Designing a minibinder for a Faecalibacterium SpoVT-AbrB domain-containing protein

The target is a SpoVT-AbrB domain-containing protein from Faecalibacterium.

Target sequence: MEKKFNIVVGEDGTVKLPDAVLEKLEVKPGEEVRFEVDDNFYAVRLLSRIEAERLDYLNWMHNKHCPSIEEMIAESRKQATQNIVISRILDGMPAEKIAEDYEVSLDYVKQLAHQLKMDIEEAKAKARKETESS

Starting binder sequence: GPSDEEKEEAIQKLESLLKDADATAEEFKEVLSVLEDNFDELKSVLRSALRNAMLSDDPTYQYNFHKQLLKMMEADPGAKERLLKTS

The predicted pose of the binder on its target:
């Protein structure tokens, strides 16, 4: 794909994006793009909505809002505890043993088991409803 | 101070200790002492290890990693304080 395009700006300020640019961005007519201007170089960067969201996430991670090690430890601990408890529930381990082995309250284990059961029943109901609608 | 090779060996040892349920507090203290003057590098290594643990699909590894991480921080409270300081 060519990387440079000369585009005519219309009298109303509009521009027509080359088809190669639309294909590269995977953007259809009517869809939104982000228009970013670099004041230091008077440059313009065009981003698809998906790429703009990905760039915002990377910026959050990189410098401006990068989580502290403390925040990462807390989130990682929360995820690890939940994941091991769910895994042991699915393995059929008794809730009392899970609570003892992984040093969590029995109520926490029962709450996760209940939520997991509700999520499974919701998924079954959705699948049956979609089958009946076809 | 420690050579680049000694620092790299200490980093590899730290990563190994975080996976070893039998790792001792003294082993963590020894490794952290080698990296004492390189806390920015240590922070970077810990961020990578935490990310890898969070992306792992192995719940046993994730849980054991955090048990060992807590053991490391309890073994060296001075290092814990410096690691948790954000700026």
């Amino acid at each position: 794909m060519e990387k440079k395009f000369n585009i005519v700006v219309g009298e109303d300020g509009t521009v027509k994006l080359p088809d190669a640019v639309l294909e590269k961005l995977e953007v259809k007519p009517g869809e939104e793009v982000r228009f970013e201007v670099d004041d230091n170089f008077y440059a313009v960067r065009l981003l698809s909505r998906i790429e703009a969201e990905r760039l915002d996430y990377l910026n959050w991670m990189h410098n401006k809002h990068c989580p502290s090690i403390e925040e990462m430890i807390a989130e990682s601990r929360k995820q690890a505890t939940q994941n091991i408890v769910i895994s042991r529930i699915l393995d059929g381990m008794p809730a009392e043993k899970i609570a003892e082995d992984y040093e969590v309250s029995l109520d926490y284990v029962k709450q996760l088991a209940h939520q997991l059961k509700m999520d499974i029943e919701e998924a079954k109901a959705k699948a049956r409803k979609e089958t009946e609608s076809s | 101070g420690p050579s680049d090779e000694e620092k790299e060996e200490a980093i590899q040892k730290l990563e190994s200790l975080l996976k070893d349920a039998d790792a001792t507090a003294e082993e963590f203290k020894e490794v952290l002492s080698v990296l004492e003057d390189n806390f920015d590098e240590l922070k970077s290594v810990l961020r990578s290890a935490l990310r890898n643990a969070m992306l792992s699909d192995d719940p046993t590894y994730q849980y054991n990693f955090h048990k060992q991480l807590l053991k490391m921080m309890e073994a060296d409270p001075g290092a814990k304080e410096r690691l948790l300081k954000t700026s």

All structures and binding outcomes here are computed predictions, untested by experiment.

Q: Are the binder mutations P59E and T60Y, in helix 4, predicted to help or hurt?

A: Neither, so the starting design remains the parent sequence. Glu59 keeps proline's contacts with target Asn83, Ile84 and Ser87, adding a hydrogen bond to the serine. Tyr60 hydrogen-bonds to target Arg88, as threonine does, and its extra packing brings no evident benefit.

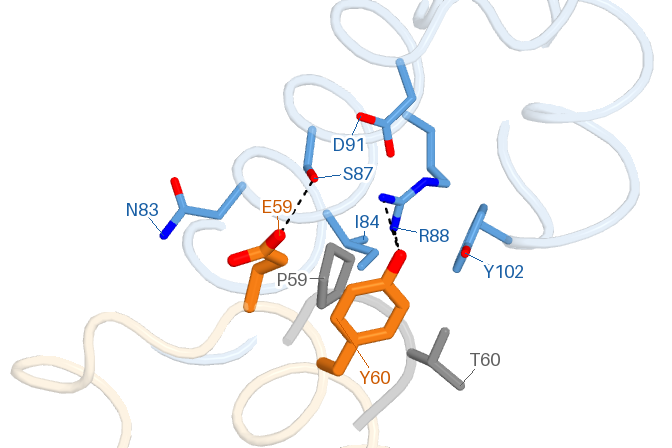
P59E and T60Y near target Asn83, Ile84, Ser87 and Arg88, with old side chains gray, new ones orange and target residues blue. Each close-up shows one of several predicted models, with close polar atoms joined by dashes; a bond that most other predictions lack is treated as absent in the text.

Q: Is the effect of L70D, in helix 4, on predicted affinity enhancing, neutral or detrimental?

A: Strongly enhancing, and L70D joins the parent sequence. Leu70 has no lasting target contact, whereas Asp70 forms a salt bridge with target Arg77. Pairing these opposite charges probably explains the gain.

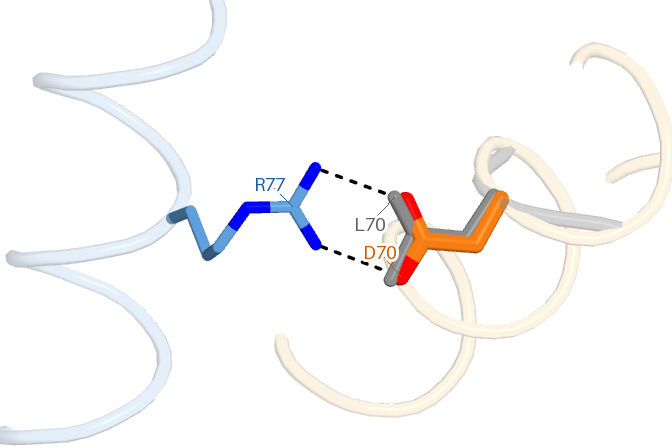
L70D beside target Arg77, with the old binder overlaid on the new pose.

Q: Should A49L, in helix 3, be considered a predicted downgrade?

A: No, a lateral move, and it is not kept. Ala49 only grazes target Phe41, and the larger leucine finds no stable partner.

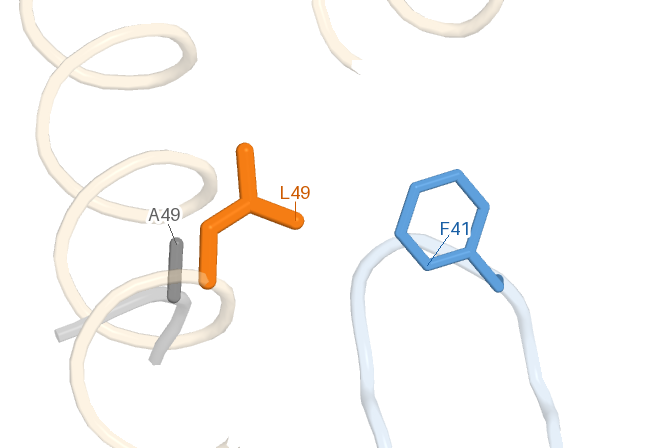
A49L near target Phe41.

Q: Should I expect E15R, in helix 1, to boost binding?

A: No, expect little change, and the parent sequence stands. Glu15 rests against target Phe41. Arginine does too, and adds hydrogen bonds to target Asn40, but more contacts need not mean a better design.

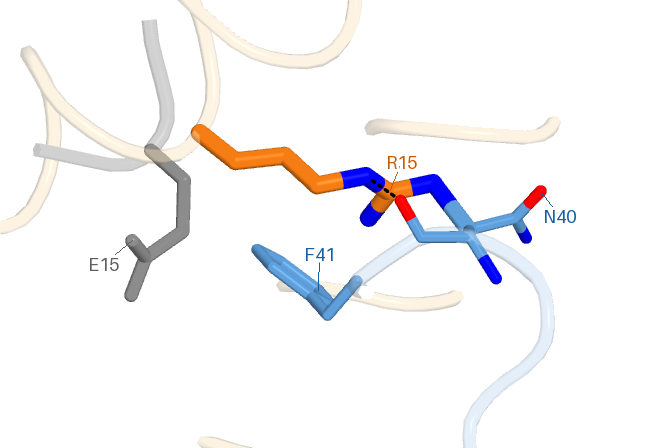
E15R beside target Asn40 and Phe41.

Q: Is the candidate with I11M and P59D predicted to bind more poorly than the parent sequence?

A: Yes, and it is dropped. Binder position 11, in helix 1, has no lasting target contact either way, and Asp59 meets target Asn83, Ile84 and Ser87 as proline does. The contacts leave the decline unexplained.

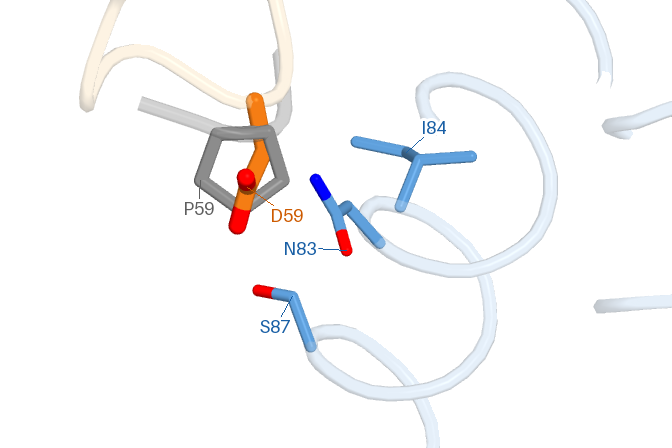
P59D beside target Asn83, Ile84 and Ser87.

Q: Do N52Y and L55A, in helix 3, help or hurt predicted binding?

A: They help, and both are carried forward. Asn52 hardly reaches the target, while the tyrosine spreads across target Asp38, Arg45, Leu47 and Leu55. Shrinking binder Leu55 to alanine trades target Leu58 for Arg54 and keeps target Leu55. The ring plausibly covers unused surface, though neither mutation is tested alone.

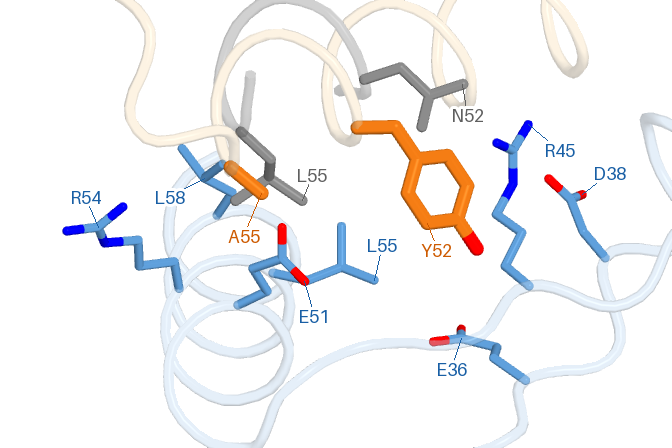
N52Y and L55A among target Asp38, Arg45, Arg54, Leu55 and Leu58.

Q: How would you classify the computed effect of L50Y with Y52W: enhancing, neutral or detrimental?

A: Detrimental, so neither is kept. In helix 3, Leu50 lies against target Met72, Ile73 and Ser76, while Tyr50 misses the isoleucine. Trp52 retains most of tyrosine's partners and hydrogen-bonds to target Asp38. Either bulkier side chain may fit less comfortably.

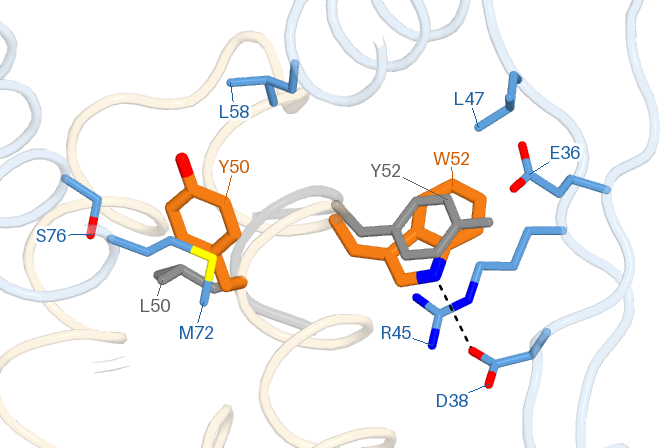
L50Y and Y52W near target Asp38, Arg45, Leu47, Met72 and Ser76.

Q: We would like to know whether E15R with Y52N is a predicted downgrade from the parent sequence.

A: Yes, a downgrade, and it is discarded. Asn52 gives up the tyrosine's broad packing. Glu15 now touches target Phe41 and forms a salt bridge with target Arg45, and arginine does neither. Both losses could contribute.

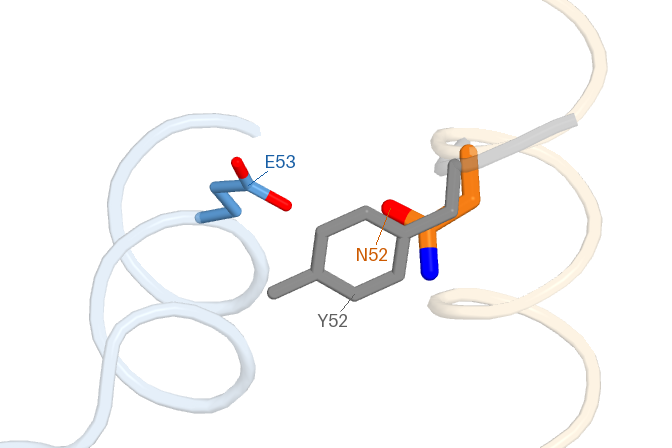
Y52N near target Glu53, with the old binder overlaid on the new pose.

Q: Should I expect stronger binding from L46R and A49Y, in helix 3?

A: No, expect a steep decline; the parent sequence stays. Leu46 touches target Ile69 and Ala49 touches target Phe41, but the candidate cannot be placed reliably, so its contacts are unknown. Added charge and bulk beside these nonpolar residues may be responsible.

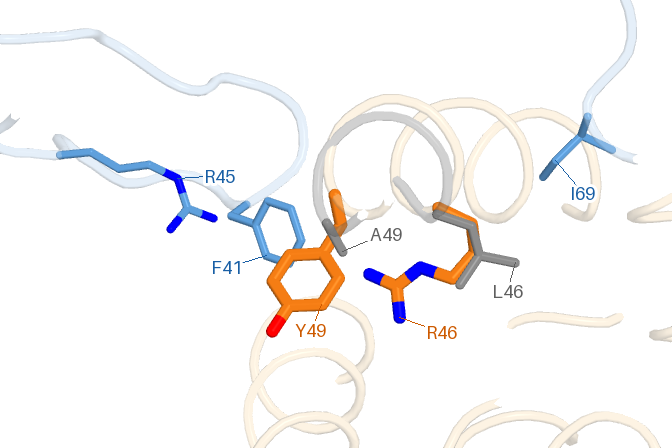
L46R and A49Y overlaid on the earlier pose, near target Phe41, Arg45 and Ile69.

Q: Do M54K and D57I make a poorer binder in the predictions?

A: Yes, far poorer, and both are rejected. Met54, in helix 3, contacts target Gln79 and Ala80, while lysine only brushes Gln79. In the binder's adjoining loop, isoleucine cannot replace Asp57's salt bridge to target Arg54. The binder also shifts, perhaps from losing both holds.

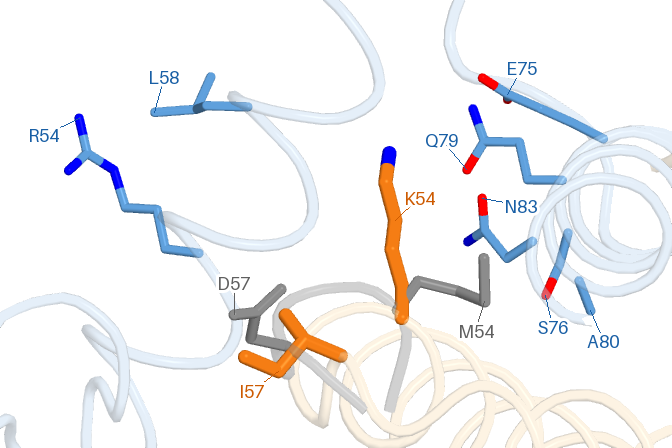
M54K and D57I near target Arg54, Gln79 and Ala80.

Q: Does L50I help or hurt modelled binding?

A: Neither, so leucine stays. Isoleucine keeps target Met72 but loses Ile73 and Ser76, the latter picked up by binder Met54. A nonpolar side chain of similar size seems sufficient, even without reaching target Ile73.

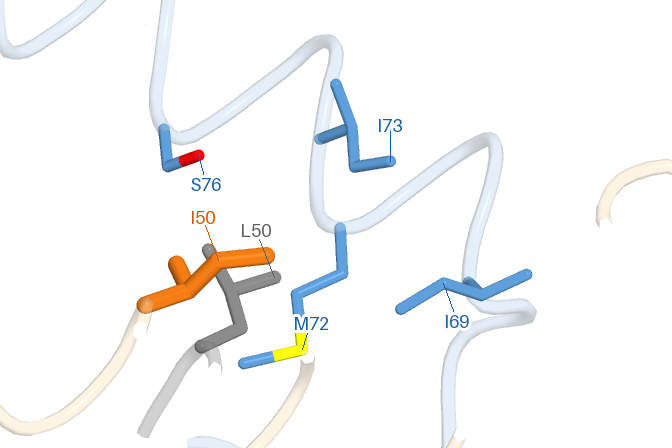
L50I near target Met72, Ile73 and Ser76.

Q: Are E8W and D15, the result of E15D, together enhancing, neutral or detrimental for predicted affinity?

A: Neutral, and these helix 1 mutations are not kept. Trp8 leans on target Tyr42 as glutamate does. The shorter Asp15 loses target Phe41 and the salt bridge to target Arg45, suggesting that these contacts are dispensable.

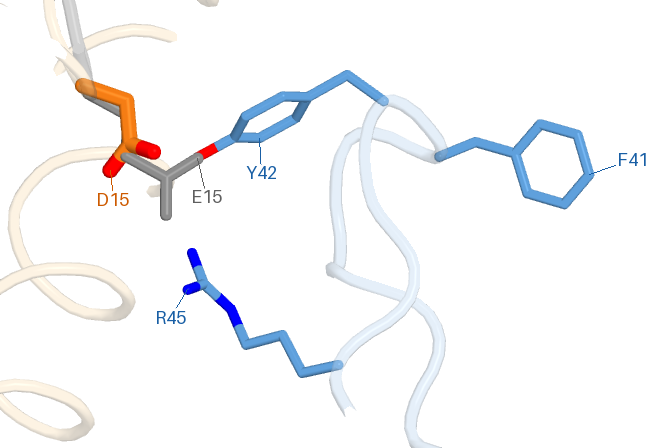
E15D near target Phe41, Tyr42 and Arg45.

Q: Should the candidate with E8D and R51Y count as a predicted downgrade?

A: Yes, and it is set aside. Asp8 loses target Tyr42. In helix 3, Arg51 hydrogen-bonds to target Asn59, whereas tyrosine bonds to the backbone of target His62 and lies against Leu58, Met61 and Met72. The binder shifts, possibly to accommodate the ring, but the mutations' effects cannot be separated.

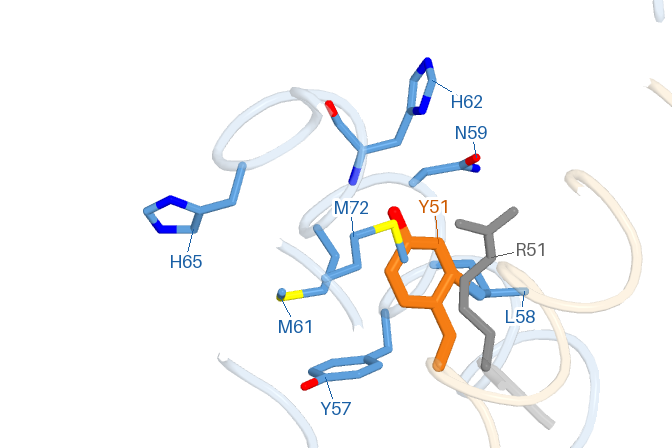
R51Y among target Leu58, Asn59, Met61, His62 and Met72.

Q: Should I expect A49E to boost binding?

A: No, expect no real change, so the parent sequence stands. Glu49 replaces alanine's contact with target Phe41 by a salt bridge to target Arg45, but binder Glu15 loses its own bridge to that arginine. The exchange may simply cancel out.

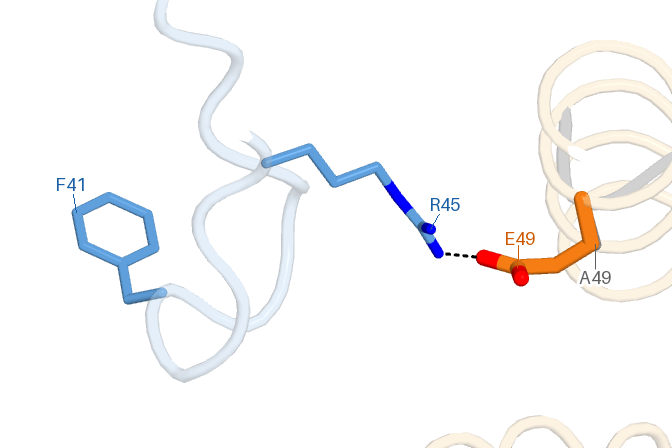
A49E near target Phe41 and Arg45.

Q: Is the candidate with R47M and L50Y modelled as a poorer binder than the parent sequence?

A: Yes, and it is not retained. In helix 3, Met47 preserves packing against target Ile69 and Met72 but lacks arginine's hydrogen bond to the backbone of target Pro67. Tyr50 again meets only target Met72 and Ser76. Its presence in another decline casts suspicion on it without isolating it.

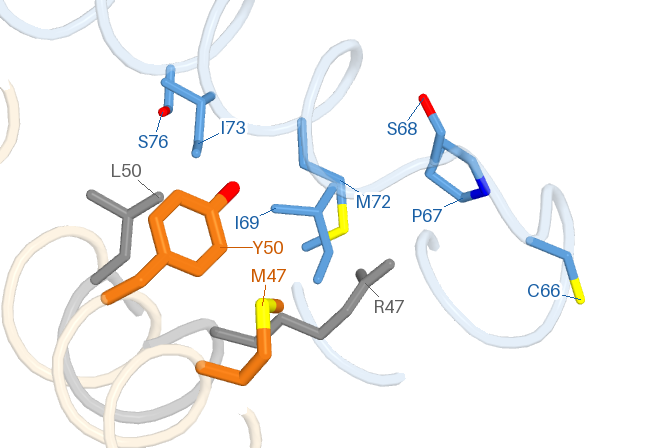
R47M and L50Y near target Pro67, Ile69, Met72, Ile73 and Ser76.

Q: Is I11M alone predicted to help or hurt?

A: Neither, and isoleucine stays. In this parent sequence Ile11 touches target Phe41 and Tyr42. Methionine lets go of both at no apparent cost, so this target loop probably contributes little here.

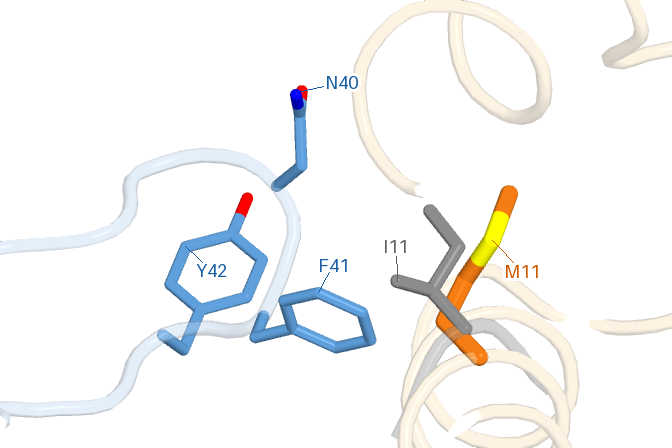
I11M near target Asn40, Phe41 and Tyr42.

Q: Is the computed effect of A49E with T60D on affinity enhancing, neutral or detrimental?

A: Enhancing, and both enter the parent sequence. Asp60 turns threonine's hydrogen bond with target Arg88 into a salt bridge, while Glu49 again takes over target Arg45. Since A49E alone is neutral in the same background, the gain points to T60D, by itself or in concert with A49E.

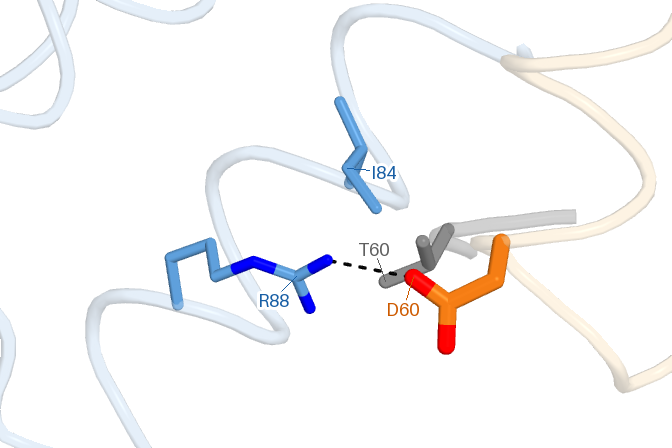
T60D beside target Ile84 and Arg88.

Q: Would L50K with Y61G be a predicted downgrade from the parent sequence?

A: Yes, a large one, and it is discarded. Lys50 trades target Ile73 for Ser76 and brings a charge beside target Met72. Gly61 removes tyrosine's hydrogen bond to target Arg45 and may loosen binder helix 4. Either could explain why the binder shifts and its Arg47 loses the bond to target Pro67.

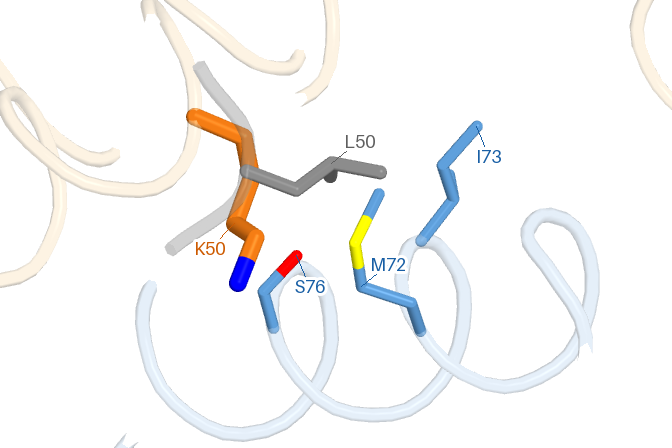
L50K near target Met72, Ile73 and Ser76.

The best design overall carries A49E, N52Y, L55A, T60D and L70D. It is predicted to bind far better than the starting design, with a confidently modelled interface.

Final sequence: GPSDEEKEEAIQKLESLLKDADATAEEFKEVLSVLEDNFDELKSVLRSELRYAMASDDPDYQYNFHKQLDKMMEADPGAKERLLKTS

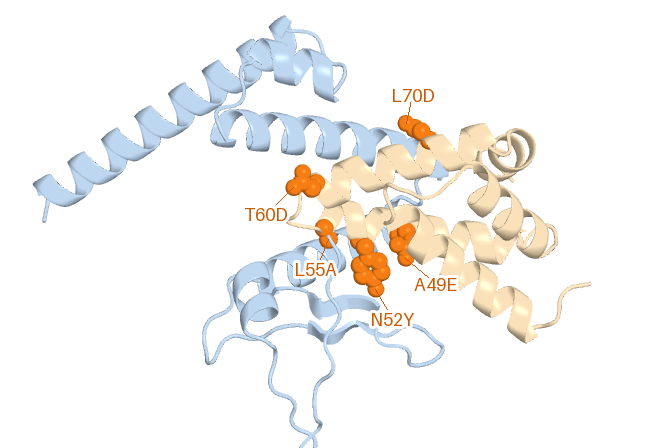
The final complex, with the target pale blue, the binder pale orange and the mutated side chains as orange spheres.

The predictions favor acidic binder residues facing the target's arginines. The clearest cases are Asp70 opposite target Arg77 and Asp60 opposite target Arg88. Binder Asp57 and Glu49 pair with target Arg54 and Arg45 respectively, although Asp57 is never tested alone and Glu49 alone gains nothing.

They also favor nonpolar packing along the target helix bearing Met72 and Ile73, with leucine or isoleucine at binder position 50. Paired mutations give more tentative support to the binder's nonpolar Met54, aromatic Tyr52 alongside small Ala55, and hydrogen-bonding Arg47, Arg51 and Tyr61.

Candidates are predicted to fare worse when they include tyrosine or lysine at binder position 50, lysine at 54, aspartate at 59, glycine at 61, or arginine at 46 with tyrosine at 49, though each comes with a second mutation. Reworking binder helix 1 against the target's Asn40 to Tyr42 loop brings no predicted gain.